User: How can a small helical protein grip a site where greasy helix surfaces lie beside charged and polar side chains? The target is nitric oxide dioxygenase from Actinomycetes, and the binder has 80 residues.

Target sequence: MTPHQVHLVQSTFELVLPIADDAAIIFYDDLFTRAPELRSLFAEDMTEQRVKLMKTLGVAVNALADWESVAPTVAELGAKHAGHGARAEDYATVGAALLQTLATGLGETFTDEVAAAWAEYFEVVASTMLAGQRAAA

Starting binder: MKEIFKFFKENPEEKKKFLEFYKEFDDNLDDLENGNEEVMKKIFKDPKSLYYLFLPFLFHAFQPVQNLEDLEKLLEKKLQ

In silico complex, binder last:
């Protein structure tokens, strides 16, 4: 990721914060469309679930500035410790729902350049986490 | 998520390490969300901790988990 792309992710996430609950509603609606079997796992009142999801995403975005400097070390550690079990499909499903959520929530602010930055962010995270795990296998 | 459950069943020490990380992550979540540099450095000072960075998001997305107790109960159920 370029410094400009990191800036785009962080700055547009700041625009999501005022509408975080609405964004989480969009996220789960999209996720349940993609994977309908998940819907029965959750209660009808998802207020606290949505809060937790958005706080967790915020931490991940805040950590982004250091991610590229530490990603090789994280991949190496995954190889030595047998990974975490997550598969490429898990990251792909979540990433697609996240991108759709941002497109819907940010509207015209979600330009092609912003979309590319978020897609690259999620691809870097996913590939780094999976690379360590694949090497350990 | 099925493969994550299988992994933790076959690797109980990795499950224990993830739960220890999740406890620190969840206990400090508000400070982490606010970008508190001292708390960020505390939680992520060990490179192993960074390895688990995205797993809480996957659990919150795919499972009805809101805290450590929920996560522990889920894993006990899934790993029987």
């Amino acid at each position: 990721m370029t410094p400009h792309q990191v800036h785009l992710v962080q700055s547009t996430f700041e625009l999501v914060l005022p509408i975080a609950d609405d964004a989480a509603i969009i996220f789960y609606d999209d996720l349940f469309t993609r994977a309908p079997e998940l819907r029965s796992l959750f209660a009808e009142d998802m207020t606290e679930q949505r809060v937790k999801l958005m706080k967790t995403l915020g931490v991940a975005v805040n950590a982004l500035a250091d991610w590229e400097s530490v990603a090789p070390t994280v991949a190496e550690l995954g190889a030595k410790h047998a990974g975490h079990g997550a598969r490429a499909e898990d990251y792909a499903t979540v990433g697609a729902a996240l991108l759709q959520t941002l497109a819907t929530g940010l509207g015209e602010t979600f330009t092609d350049e912003v979309a590319a930055a978020w897609a690259e962010y999620f691809e870097v995270v996913a590939s780094t986490m999976l690379a360590g795990q694949r090497a350990a296998a | 998520m099925k493969e994550i459950f299988k992994f933790f069943k076959e690797n109980p020490e990795e499950k224990k390490k993830f739960l220890e990380f999740y406890k620190e992550f969840d206990d400090n979540l508000d400070d982490l969300e606010n970008g508190n540099e001292e708390v960020m450095k505390k939680i992520f000072k060990d490179p192993k901790s960074l390895y688990y960075l995205f797993l809480p998001f996957l659990f919150h997305a795919f499972q009805p988990v809101q805290n450590l107790e929920d996560l522990e109960k889920l894993l006990e159920k899934k790993l029987q």

Reply: It needs to cover the nonpolar surface while giving polar groups partners. At the start, the binder's fourth helix lays F54, F57, L58 and F62 against mostly hydrophobic residues, while D26 and D30 in its second helix pair with the target's K52 and K55. All structures and outcomes here are computed, and none comes from an assay.

User: How does Y22->Q + L29->F + H60->L alter recognition of the target?

Reply: Predicted recognition worsens greatly, and no reliable bound arrangement emerges. In the second helix, Y22 only grazes the target's K52, while L29 rests against K52 and K55. H60, in the fourth, hydrogen-bonds to the target's T56 through its side chain. Leucine cannot do that, though any of the mutations could be responsible.

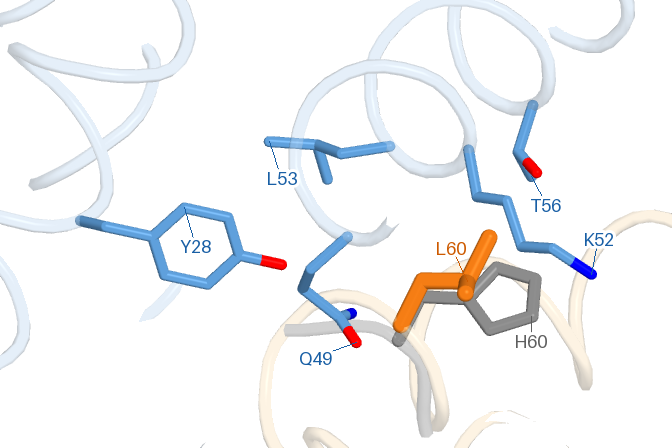
H60->L near the target's Y28, Q49, K52, L53 and T56, with the old side chain gray, the new one orange and target residues blue. Only one of the repeated predictions is pictured each time, with dashes for its possible hydrogen bonds; the discussion ignores those that don't recur across predictions.

User: How should F7->I + F62->E + P64->S rank against the current lead, our starting design?

Reply: Far below it in predicted binding, with no trustworthy placement. F7, in the first helix, covers the target's A82 to G85, and P64, in the loop after the fourth, meets L41 and F42. F62 lies against the target's L38, D90, T93 and V94, so glutamate would plausibly bring charge into a greasy patch beside another acid.

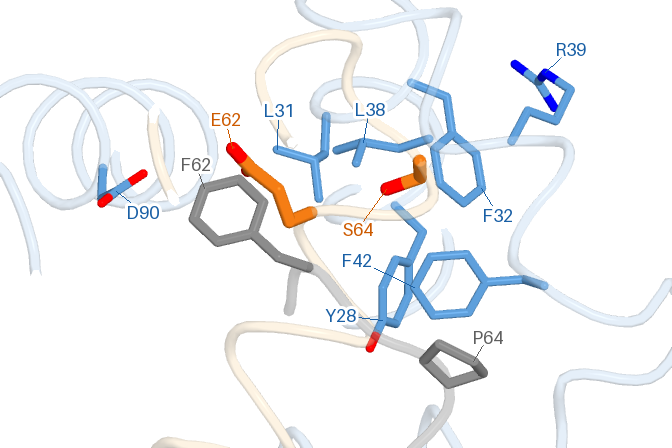
F62->E + P64->S laid onto the earlier design's pose, near the target's L38, F42 and D90.

User: Can you help me understand the effect of L29->M + L55->I + V65->R?

Reply: Modelled recognition suffers badly, leaving the binding mode uncertain. In the lead, L29 touches the target's lysines, fourth-helix L55 touches H84, and the backbone of loop residue V65 bonds to Q49. Isoleucine branches close to the helix backbone and arginine adds bulk and charge, but the contacts reveal no culprit.

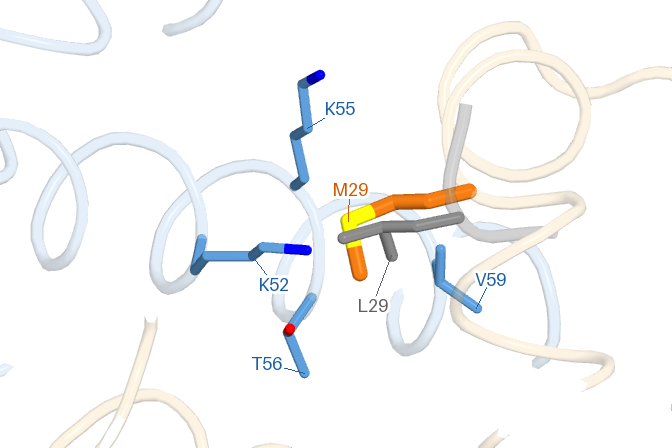
L29->M beside the target's K52, K55, T56 and V59.

User: Does F7->R + L32->P + E33->K hurt binding?

Reply: No, predicted binding is essentially unchanged, and the lead stays. R7 leaves the target's A82 to G85 stretch for A136. Second-helix positions 32 and 33 lose their contacts, including backbone hydrogen bonds to the target's N62. Those contacts seem dispensable, or are offset as the binder's F44 reaches A63 and its F57 reaches L98.

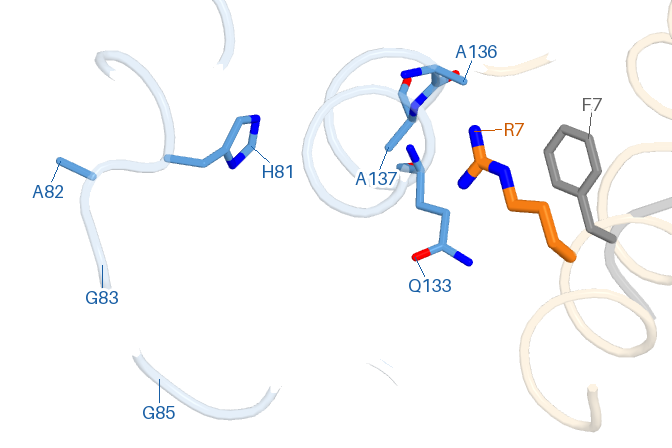
F7->R with the target's A82, G83, G85 and A136.

User: Would M1->K + F54->V + F62->V help or hurt the interaction?

Reply: Hurt, by prediction. At the binder's N-terminus, K1 loses the backbone bond to the target's D90. V54 keeps the target's V125 and adds M129, but gives up A60, Y91 and F122, while V62 retains only L38. Valine is probably too small to fill the space these rings occupy.

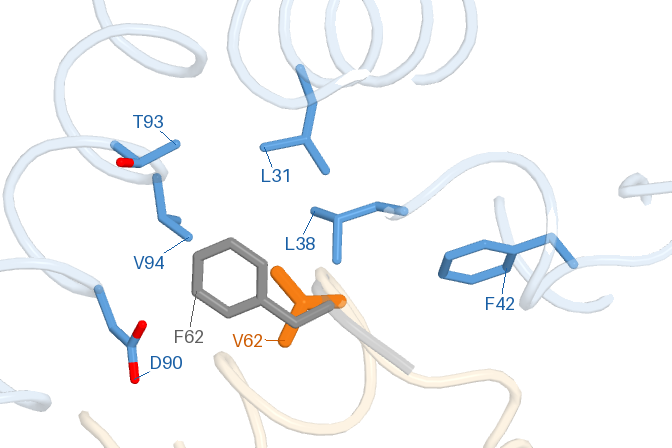
F62->V among the target's L38, D90, T93 and V94.

User: Is F7->M + E14->D + L29->E a gain, a loss or neutral?

Reply: A predicted loss. In the second helix, D14 gains a hydrogen bond to the target's H81 and E29 a salt bridge to K52. However, M7 keeps only the target's H84 and G85, and the binder's Y51 loses its bonds to the G83 and H84 backbone. Exposed polar pairs may earn little because water competes for them.

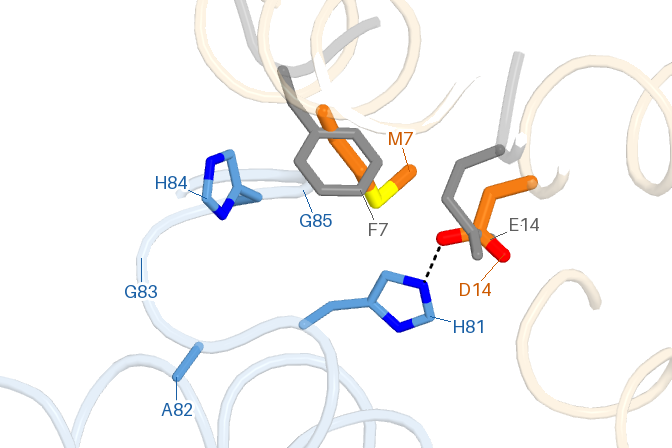
F7->M + E14->D beside the target's H81 to G85.

User: What does F7->L + E14->N + P64->I do to recognition?

Reply: It worsens sharply in the prediction, with no dependable complex. The variant removes the ring over the target's A82 to G85, the acid beside H81 and the proline against L41 and F42. Since position 7 can accommodate arginine, I suspect the loss of proline's loop rigidity more, though that is only an inference.

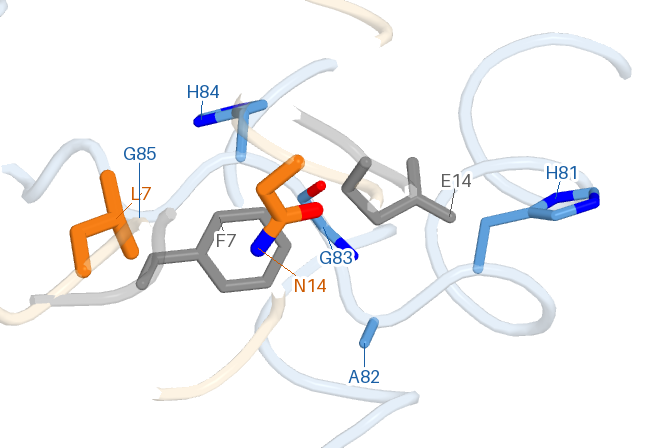
F7->L + E14->N overlaid on the earlier design's pose, by the target's H81 to G85.

User: Where does F7->Y + E14->V + A61->D rank?

Reply: Far below the lead for predicted binding, without a settled position. Y7 adds a hydroxyl, and V14 removes the charge near the target's H81. A61, in the fourth helix, sits against the target's F27, where aspartate would likely shed water without finding a partner.

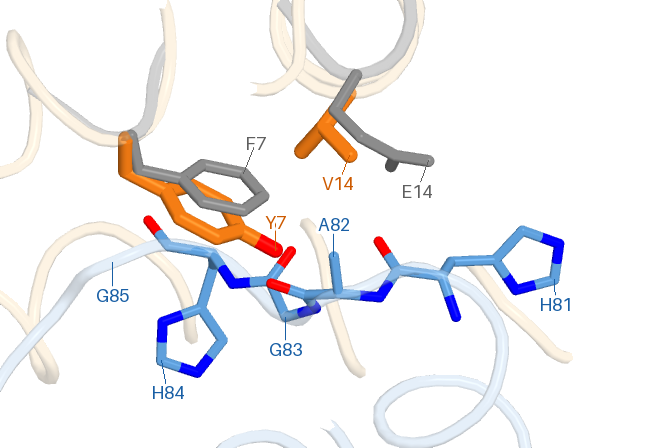
F7->Y + E14->V superimposed on the earlier design's pose, near the target's H81 to G85.

User: I wonder how L29->M + L55->P + L58->H affects recognition.

Reply: It is predicted to suffer severely, and no convincing pose remains. Proline may distort the fourth helix where L55 meets the target's H84, and histidine puts polar atoms where L58 meets Y91 and V94. L29->M, beside the target's lysines, again comes with other mutations, so its own effect is unknown.

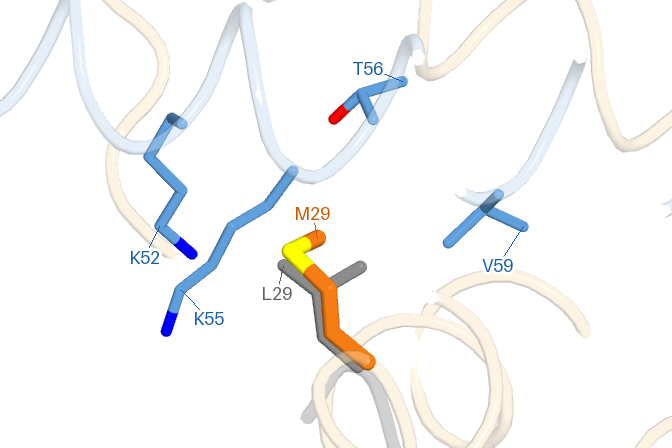
L29->M next to the target's K52, K55, T56 and V59.

User: Does E33->A + F44->G + V65->L weaken binding?

Reply: Yes, in the model it does. A33 still touches the target's K55 but loses the backbone bond to N62, and L65 loses the one to Q49. Third-helix F44 only brushes the target's V59, so glycine there may matter more by loosening the binder's own fold.

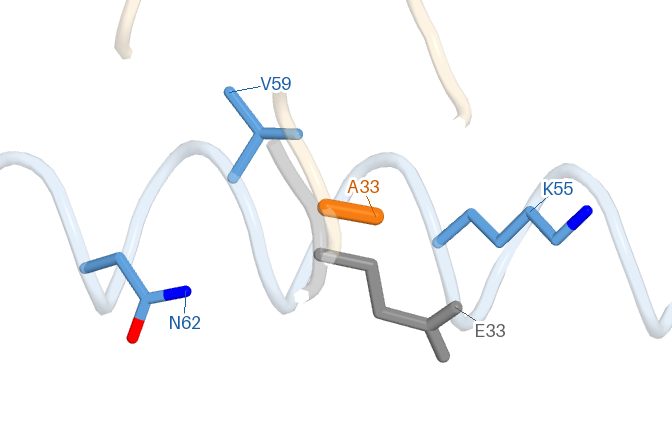
E33->A with the target's K55, V59 and N62.

User: Would P47->Q + Q63->R + Q66->E help or hurt?

Reply: Hurt greatly, as computed, with no credible docking. P47, early in the fourth helix, rests on the target's T73. Loop residues Q63 and Q66 use their backbones to bond to the target's Q49 and K52. E66 could be repelled by the target's neighbouring E48, but the cause is unresolved.

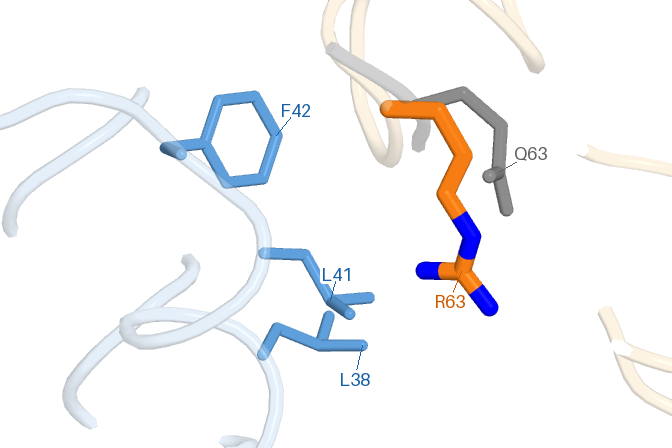
Q63->R near the target's L38, L41 and F42.

User: How would you label Y51->P + H60->F + Q63->Y?

Reply: As a loss in predicted binding. Fourth-helix P51 abandons the target's G78, G83 and H84 for G132. F60 keeps the backbone bonds to the target's Y28 and Q49 but, like leucine, has no side-chain group to bond to T56. Y63 keeps its bond to Q49 and adds contact with L41, apparently not enough to compensate.

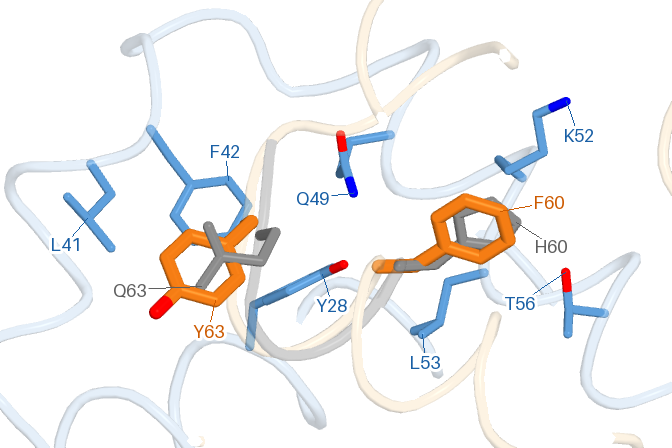
H60->F + Q63->Y with the target's Y28, L41, Q49 and T56.

User: How does E3->W + I4->K + M40->Y change recognition?

Reply: Predicted recognition worsens. In the first helix, W3 trades a salt bridge with the target's R87 for contact with A86, and K4 lets go of G85 and A86. Third-helix Y40 gains a hydrogen bond to the target's D66, while binder residues 32 and 33 lose theirs to N62. Several small losses may add up.

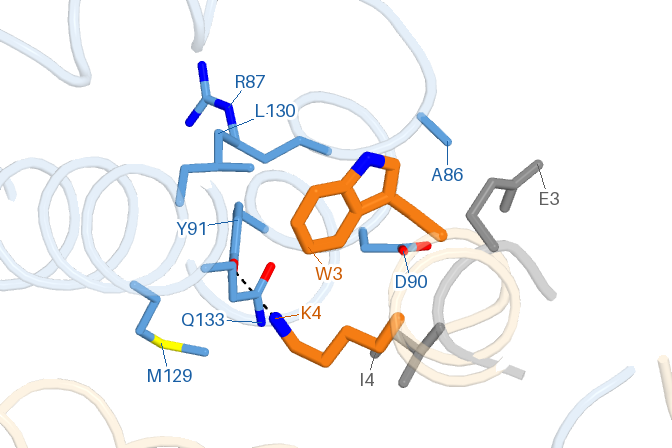
E3->W + I4->K near the target's A86, R87 and D90.

User: How does I4->V + E33->A + Y51->L compare with the lead?

Reply: It ranks above it in predicted binding and becomes the current lead. V4 preserves contact with the target's G85 and A86, and A33 keeps K55 and N62. L51 gives up tyrosine's hydrogen bonds and settles against the target's L77, G78 and H81, while the binder's P47 also reaches L77. A better nonpolar fit is plausible, although no mutation is isolated.

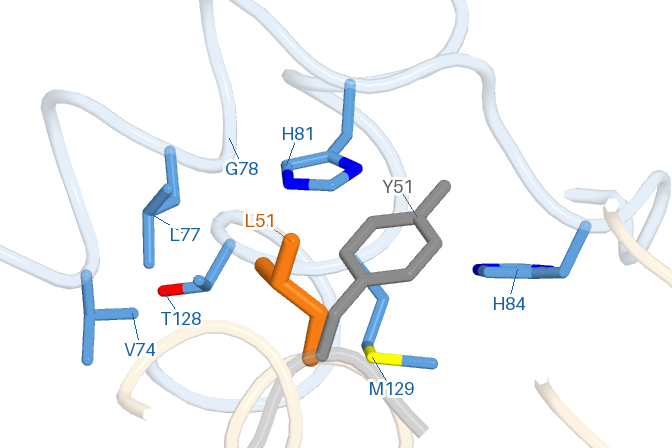
Y51->L among the target's L77, G78, H81 and H84.

User: Could you explain the effect of P56->T + L58->M + Q66->T on that lead?

Reply: Predicted recognition improves greatly, so this becomes the current lead. Binder position 56 hardly meets the target before or after, but threonine restores a backbone NH that may steady the fourth helix. Flexible M58 keeps the target's Y91 and V94 and adds D90, while T66 preserves contacts with E48, Q49 and K52. The binder's L51 also gains the target's M129. Credit belongs to the combination.

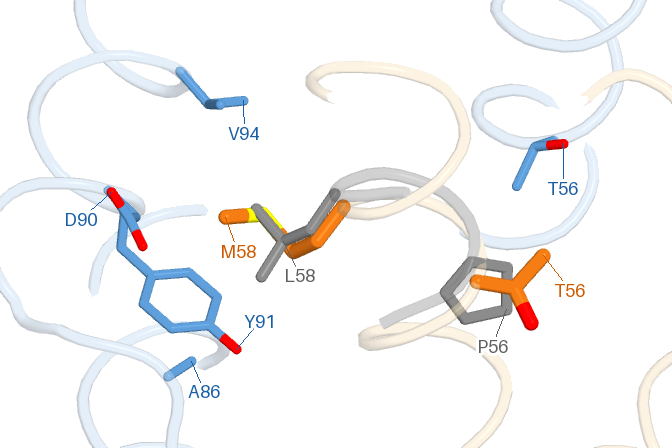
P56->T + L58->M with the target's T56, D90, Y91 and V94.

User: Does A33->F + L51->Y + T66->Q hurt binding?

Reply: No, computed binding is about the same, and the lead stands. F33 adds the target's L17 and G58. Y51 shifts away from L77, G78 and H84 to lie along T128, M129, G132 and Q133. Q66 makes the same contacts as threonine, hinting that T66 is not essential to the lead's advantage.

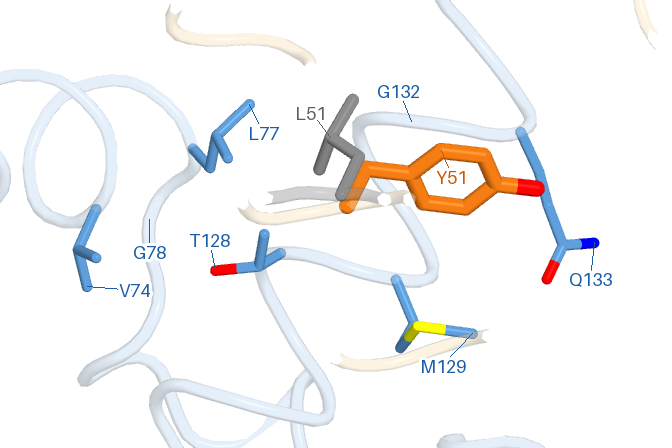
L51->Y with the target's L77, G78, T128, M129, G132 and Q133.

User: Would E3->S + D26->L + L51->N help or hurt?

Reply: Neither, really, according to the prediction, so the lead is kept. S3 exchanges the salt bridge to the target's R87 for a hydrogen bond to the G85 backbone. L26 replaces the bridge to K52 with simple packing, and N51 touches only M129. Neither these bridges nor leucine at 51 appears indispensable.

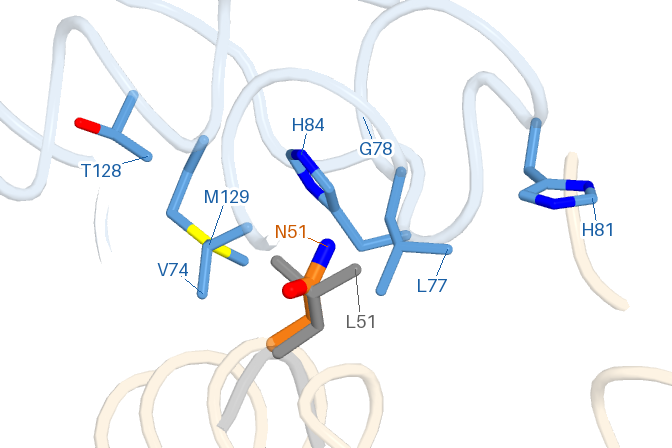
L51->N near the target's L77, G78, H84 and M129.

User: Which design comes out best, and what does this target want?

Reply: The best carries I4->V + E33->A + Y51->L + P56->T + L58->M + Q66->T. Its predicted binding is far better than the start's, with a confidently modelled interface.

Final binder: MKEVFKFFKENPEEKKKFLEFYKEFDDNLDDLANGNEEVMKKIFKDPKSLLYLFLTFMFHAFQPVTNLEDLEKLLEKKLQ

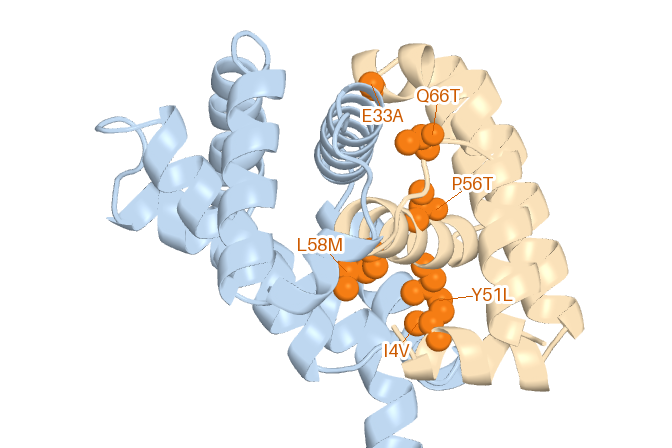
The whole final complex, with the target pale blue, the binder pale orange and side chains that differ from the start as orange spheres.

Because mutations come in groups, preferences at single positions remain inferences. The predictions favor a fourth helix with large hydrophobic side chains: F54 against the target's V125 and M129, F57 against L53, L57, V94 and L98, M58 against Y91 and V94, and F62 against L38 and V94. They also favor a small nonpolar residue at binder position 61, facing the target's F27, and histidine at 60 to bond with its T56. The following loop is best left with P64 and its backbone bonds to the target's Q49 and K52.

There is more latitude at binder positions 3, 7, 26, 32 and 33, and position 51 accepts leucine, tyrosine or asparagine. The predictions argue against charge at 61 or 62, shrinking both aromatics at 54 and 62, and proline at 51, 55 or 56 within the fourth helix.